Q: The target is the STY0301 family protein from Gilliamella apicola: MLNNTKKIILFFSLLLAIVSTNCQAQEQTSTPVVSCPATMSDGHSVYSFYTASLYDSPVWNGIELVPDIDNKDRLRWTLNSTINPYFVCSYNEGHSIVFHIKQASYCEVINTPKQARCMP

The starting nanobody, numbered sequentially along its chain, is: QVQLQESGGGLVQAGGSLRLSCAASGSISSNDDMGWYRQAPGKEREFVAGIDGDGTTYYADSVKGRFTISRDNAKNTVYLQMNSLKPEDTAVYYCAVNLIASGDTVTVTLSRAYYWGQGTQVTVSS

Backbone model:
Amino acid sequence: MLNNTKKIILFFSLLLAIVSTNCQAQEQTSTPVVSCPATMSDGHSVYSFYTASLYDSPVWNGIELVPDIDNKDRLRWTLNSTINPYFVCSYNEGHSIVFHIKQASYCEVINTPKQARCMP
Amino acid sequence: QVQLQESGGGLVQAGGSLRLSCAASGSISSNDDMGWYRQAPGKEREFVAGIDGDGTTYYADSVKGRFTISRDNAKNTVYLQMNSLKPEDTAVYYCAVNLIASGDTVTVTLSRAYYWGQGTQVTVSS
Repeated sequence: MLNNTKKIILFFSLLLAIVSTNCQAQEQTSTPVVSCPATMSDGHSVYSFYTASLYDSPVWNGIELVPDIDNKDRLRWTLNSTINPYFVCSYNEGHSIVFHIKQASYCEVINTPKQARCMP
Repeated sequence: QVQLQESGGGLVQAGGSLRLSCAASGSISSNDDMGWYRQAPGKEREFVAGIDGDGTTYYADSVKGRFTISRDNAKNTVYLQMNSLKPEDTAVYYCAVNLIASGDTVTVTLSRAYYWGQGTQVTVSS
């Protein structure tokens, strides 16, 4: 899990079961099916992740799906068996990575920090 | 870079058959999606058929039962077998490739995920 725990424990050897309450209660999280890399490189420049989009069936049809959650914190697409999802990670300067998603319940873009993933 | 070369177009009578081929070269793998679009004069380009890295096939309703897509991964070539051709199938047919990353892929340093061929003419006469 995360490496901040060691530092927190060092400073809070003094008291409260707040180790469990000073550590934010973390829900058990599954490993993402895919995550958009935060950066990509062409050997000369580094390009930052910008956003992601989800398509139904091969993107050659241009059928972009509308998120079912769209607020200041995130975009989310809930998946079902009628969708054949393709997840497109977009990077600065027009670069992209495309994943064909096979076993996921939802995909999302989280705005802070900016990242995108699909979860089982 | 991906280069696409279509072949197999031509003139055929209604009810006849044609087989299109598209050879892909460059940075392509068996994981990538391959397919066909077409554009008739005065109409928008439309999806015809696609095949993904798992071999799953996809067809436009207008061609289901008449067209068959297949691929030969050793040759990086996709084929479109077109049977029971109709005058309405007259169009320029374009090969397309969509580069698909694996779940834990180190990204290739290039550029675009989508590539198009220059097209091959299919003409179906009555």

A: All structures and binding outcomes here are computed by a prediction model, not measured.

Q: Would Asn98Leu and Leu99Lys, in the binder's CDR3, hurt how it sticks to the target?

A: No, they should help, and this design becomes the reference. Asn98 rests against target Trp60, whereas Leu98 also reaches target Val59, Tyr86 and Val98. Position 99 only grazes target Val98 either way. Leucine plausibly suits this greasy patch, though the edits are not separated.

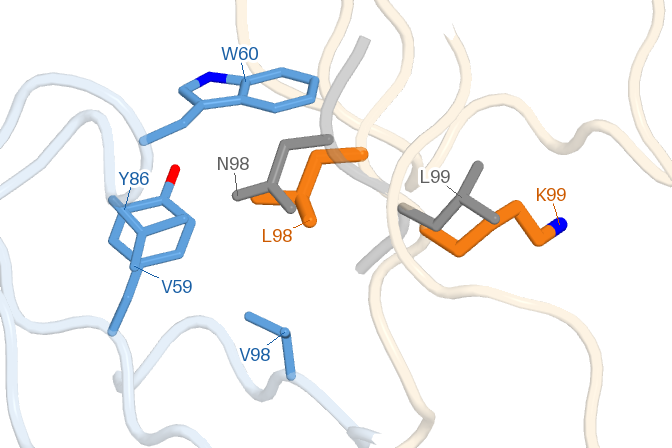
Asn98Leu and Leu99Lys by target Val59, Trp60, Tyr86 and Val98, with old side chains gray, new ones orange and target residues blue. Dashes in these pictures mark polar contacts in a single prediction; only those that persist from model to model count as bonds in the text.

Q: If Ala96Met and Ile100Ser were made in CDR3, would binding suffer?

A: Yes, predicted binding suffers badly, with no reliable pose. In the reference, Ala96 sits against target Trp60, and Ile100 against target Tyr86 and His100. Methionine may crowd the tryptophan, while serine offers those rings little nonpolar surface.

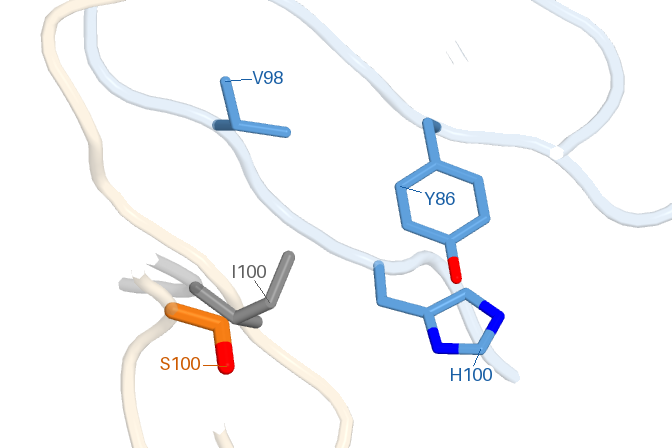
Ile100Ser, overlaid on the reference pose, near target Tyr86, Val98 and His100.

Q: Is Asp52Asn in CDR2, with Leu98Ser and Tyr114Lys in CDR3, an upgrade or a downgrade?

A: A steep predicted downgrade, without a trustworthy placement. Asp52 touches target His100 in the reference, while Leu98 and Tyr114 both meet target Trp60. Putting polar residues at both sites around that ring is a likely cost, but the lost charge at 52 could also matter.

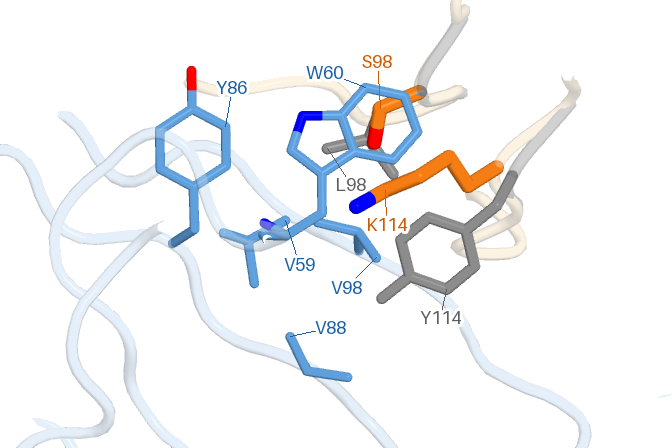
Leu98Ser and Tyr114Lys, overlaid on the reference pose, near target Val59, Trp60, Tyr86 and Val98.

Q: Would Leu98Phe and Ala101Ser in CDR3 hurt binding?

A: Yes, they are predicted to hurt. Phe98 keeps target Val59, Trp60 and Val98 but loses Tyr86. Ser101, like alanine, makes a backbone hydrogen bond with target Val98 and touches target Phe99. The visible change is at 98, suggesting that a rigid ring fits less well than leucine.

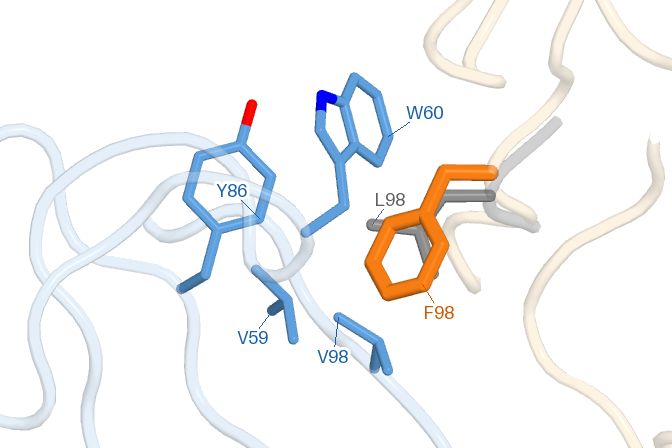
Leu98Phe among target Val59, Trp60, Tyr86 and Val98.

Q: With Asp52Gln and Ala96Met, would binding suffer?

A: Yes, it is expected to. Gln52 trades contact with target His100 for hydrogen bonds to target Ser57 and Tyr86. Met96 still meets target Trp60, but binder Leu98 no longer does. The larger side chain may displace leucine, at a cost the new bonds do not repay.

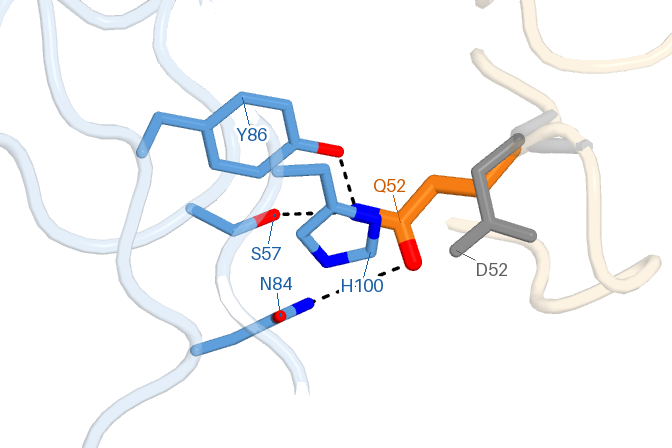
Asp52Gln near target Ser57, Asn84, Tyr86 and His100.

Q: Are Val106Lys, Ala113Leu and Tyr114Phe, all in CDR3, an upgrade or a downgrade?

A: A predicted upgrade, and the new reference. Ala113 only brushes target Ser96 and Val98, while Leu113 settles against both. Phe114 keeps the contact with target Trp60, and position 106 still just skims target Pro37. Binder Leu98 loses target Val98, but the added bulk at 113 may more than compensate.

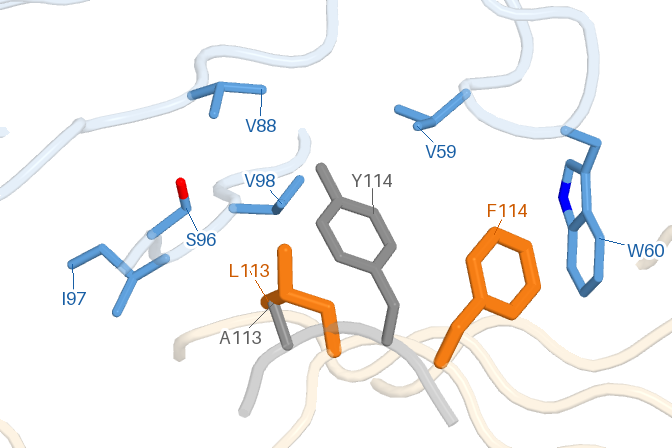
Ala113Leu and Tyr114Phe near target Val59, Trp60, Ser96 and Val98.

Q: Would Thr56Ile in CDR2 and Thr107His in CDR3 hurt how the binder sticks?

A: No, they should actually help, so both enter the reference. Neither position touches the target consistently before or after, and binder Tyr58 loses some contact with target Asn84. The contacts do not explain this gain.

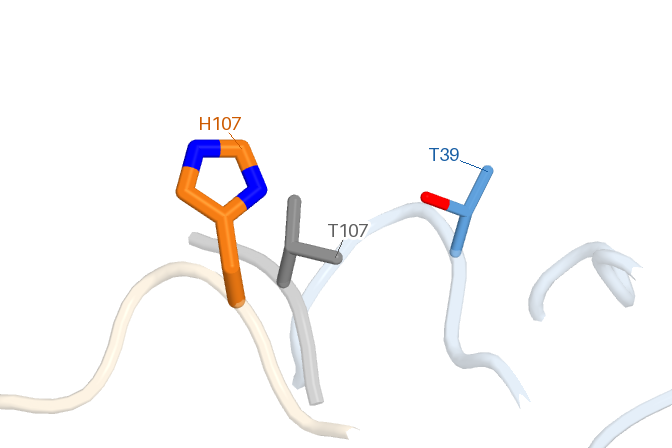
Thr107His, shown with target Thr39.

Q: If Leu98Met, Val108Asn and Phe114Tyr were made in CDR3, would binding suffer?

A: Yes, severely in the prediction, which finds no dependable pose. In the reference, Leu98 meets target Val59 and Trp60, and Phe114 meets Trp60 too. Val108 lies against target Ile97 and makes a backbone hydrogen bond with target Ser41. Earlier designs accommodate Tyr114, so suspicion falls more on flexible Met98 or polar Asn108.

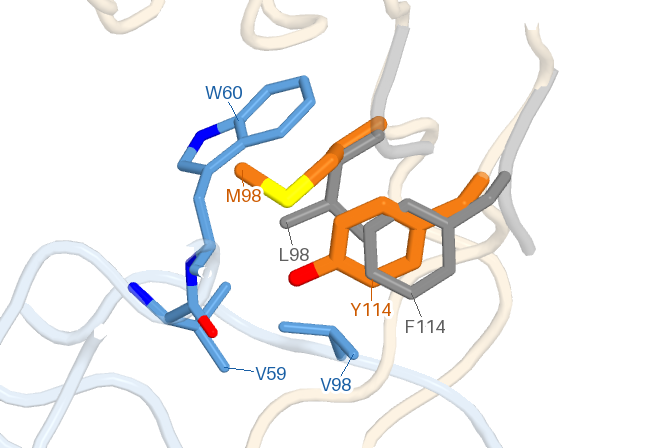
Phe114Tyr and Leu98Met, overlaid on the reference pose, near target Val59, Trp60 and Val98.

Q: Is Ile100Met with Gly103Phe, both in CDR3, an upgrade or a downgrade?

A: A large predicted downgrade, leaving the binder's position uncertain. The reference's Ile100 nestles against target Tyr86, Val98 and Phe99, while Gly103 lightly touches target Val33, Val34 and Phe99. Methionine may fit less snugly, or the loop may need glycine's small size and backbone freedom.

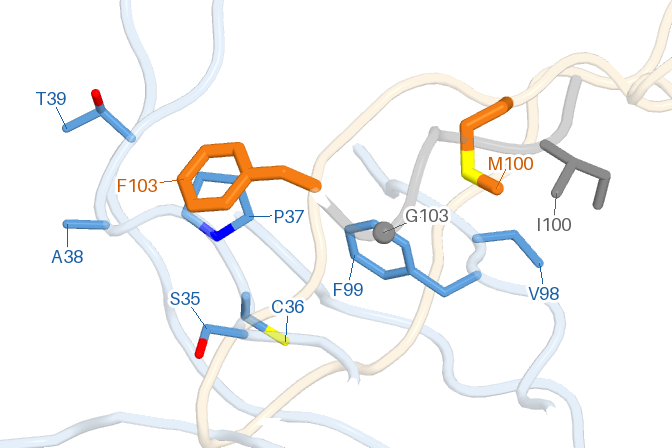
Ile100Met and Gly103Phe, overlaid on the reference pose, near target Pro37, Val98 and Phe99.

Q: Would Ser102Phe and Val108Ser in CDR3 hurt binding?

A: Yes, they are predicted to hurt greatly, and no convincing pose emerges. Ser102 only grazes target Phe99, so a ring there has no established niche. Ser108 would remove the branched nonpolar group lying on target Ile97. Both polar replacements at 108 accompany large drops, though neither comes alone.

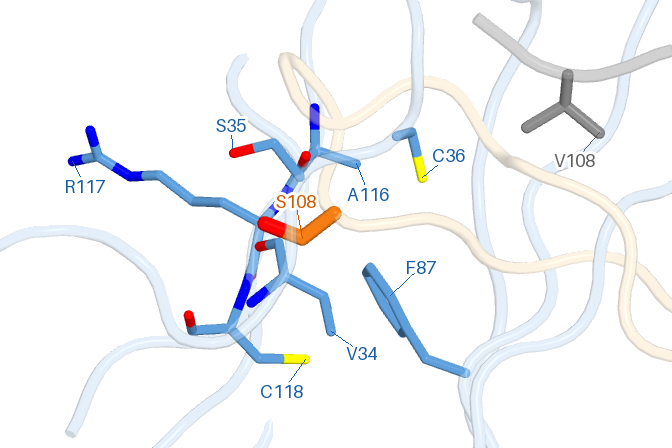
Val108Ser, overlaid on the reference pose, with target Val34, Cys36, Phe87 and Cys118.

Q: If CDR1's Asp33Glu were combined with Leu113Ile and Phe114Ser, would binding suffer?

A: Yes, modelled binding weakens. Glu33 keeps the hydrogen bond to target Tyr86 and adds one to target His100, but leaves target Trp60. Ser114 scarcely reaches that tryptophan, while Ile113 keeps target Val98 and adds Ser96. Binder Thr109 loses target Ser41, although binder Val108 and Leu110 gain contacts. Uncovering Trp60 probably outweighs those gains.

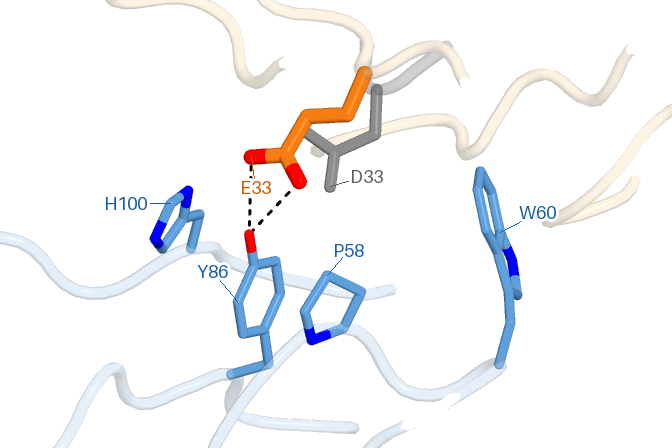
Asp33Glu near target Pro58, Trp60, Tyr86 and His100.

Q: Are Tyr58Asn in CDR2 and Ala101Asp in CDR3 an upgrade or a downgrade?

A: A major predicted downgrade, with no credible pose. The reference's Tyr58 rests on target Pro58 and hydrogen-bonds to target Asn84, a span asparagine probably cannot cover. Asp101 would place a charge beside target Phe99, where the binder's backbone pairs with target Val98. Either could be costly.

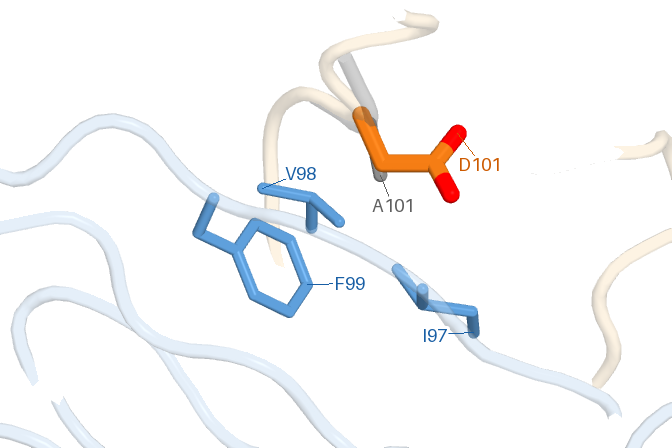
Ala101Asp beside target Ile97, Val98 and Phe99.

Q: Would Asp54Ala in CDR2, with Lys99Thr and Ser111Ala in CDR3, hurt binding?

A: Yes, the predicted harm is large, and the binder has no clear placement. Ala54 cannot make aspartate's salt bridge with target Lys102. Lys99 and Ser111 only brush target Val98 and Asp42, respectively, so the salt bridge is the most obvious suspect, though indirect loop effects remain possible.

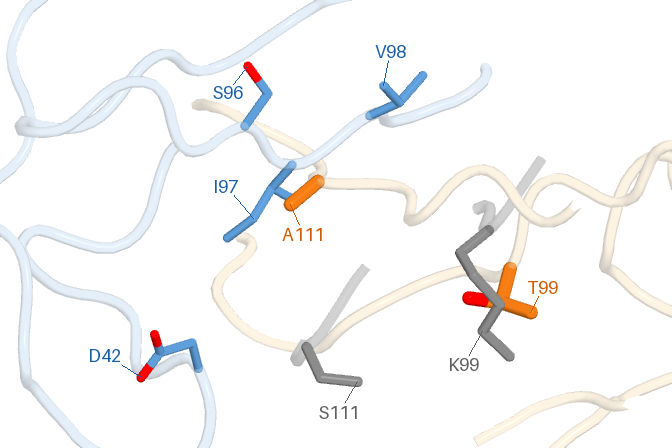
Ser111Ala and Lys99Thr, overlaid on the reference pose, near target Asp42, Ser96, Ile97 and Val98.

Q: If Lys99Ala and Thr109Asp were made in CDR3, would binding suffer?

A: Yes, it is expected to suffer heavily. Position 99 still only skims target Val98. Thr109 sits against target Ser41, whereas Asp109 makes only glancing contact with Ser41 and target Asp42. Binder Leu110 also loses its backbone hydrogen bond with Ser41. Repulsion between the aspartates may loosen this stretch.

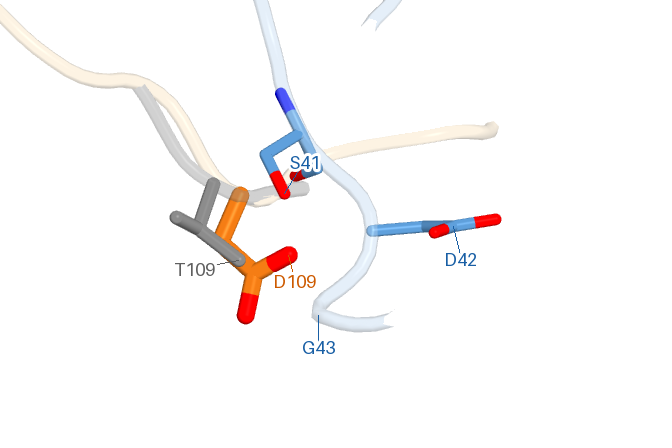
Thr109Asp near target Ser41, Asp42 and Gly43.

Q: Is Tyr58Arg with Lys106Ile an upgrade or a downgrade?

A: A sharp predicted downgrade. Arg58 touches and hydrogen-bonds to target Ser57, giving up tyrosine's contacts with target Pro58 and Asn84. Position 106 still barely reaches target Pro37. Binder Val108 and Leu110 gain contacts, while Thr109 loses target Ser41. Tyrosine's ring and hydroxyl seem hard to replace, although the edit is not isolated.

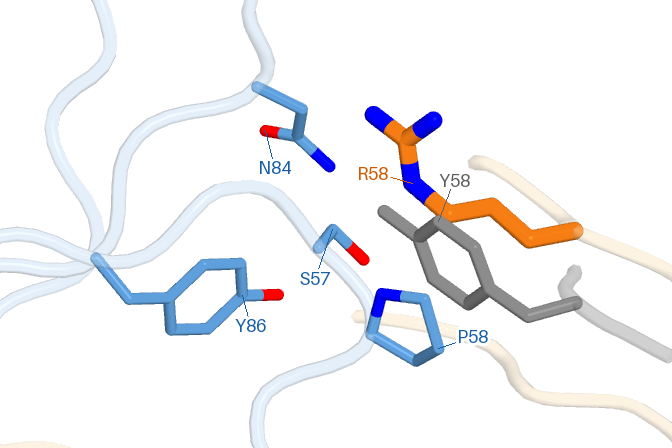
Tyr58Arg near target Ser57, Pro58, Asn84 and Tyr86.

Q: Which design is best overall?

A: The reference carrying Thr56Ile, Asn98Leu, Leu99Lys, Val106Lys, Thr107His, Ala113Leu and Tyr114Phe. It is predicted to bind far better than the start, with moderate confidence in its interface.

Its sequence is: QVQLQESGGGLVQAGGSLRLSCAASGSISSNDDMGWYRQAPGKEREFVAGIDGDGITYYADSVKGRFTISRDNAKNTVYLQMNSLKPEDTAVYYCAVLKIASGDTKHVTLSRLFYWGQGTQVTVSS

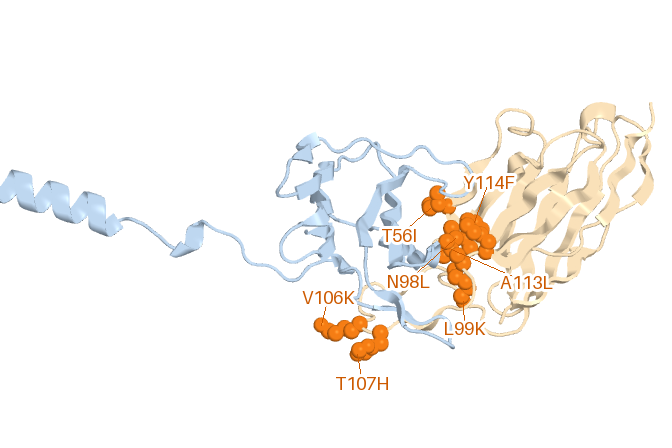
The whole final complex, with the target pale blue, the binder pale orange and side chains differing from the start as orange spheres.

Q: What does this target want from a binder?

A: The predictions favor a close, largely nonpolar fit around target Trp60, from binder Ala96, Leu98, Phe114 and framework Tyr37 and Phe47. They also favor branched hydrophobic side chains along the target's Ile97 to Phe99 strand, from binder Ile100, Val108 and Leu113.

The binder's modelled polar anchors are Asp33 to target Tyr86, Asp54 to target Lys102 and Tyr58 to target Asn84. Backbone hydrogen bonds join binder Ala101 to target Val98, and binder Val108 and Leu110 to target Ser41.

Since every edit comes with others, the cautions are inferences. The predictions favor avoiding bulk at binder 96 and 103, small polar residues at 98, 100, 108 and 114, negative charge at 101 and 109, and new hydrogen bonds that come at the expense of contact with target Trp60.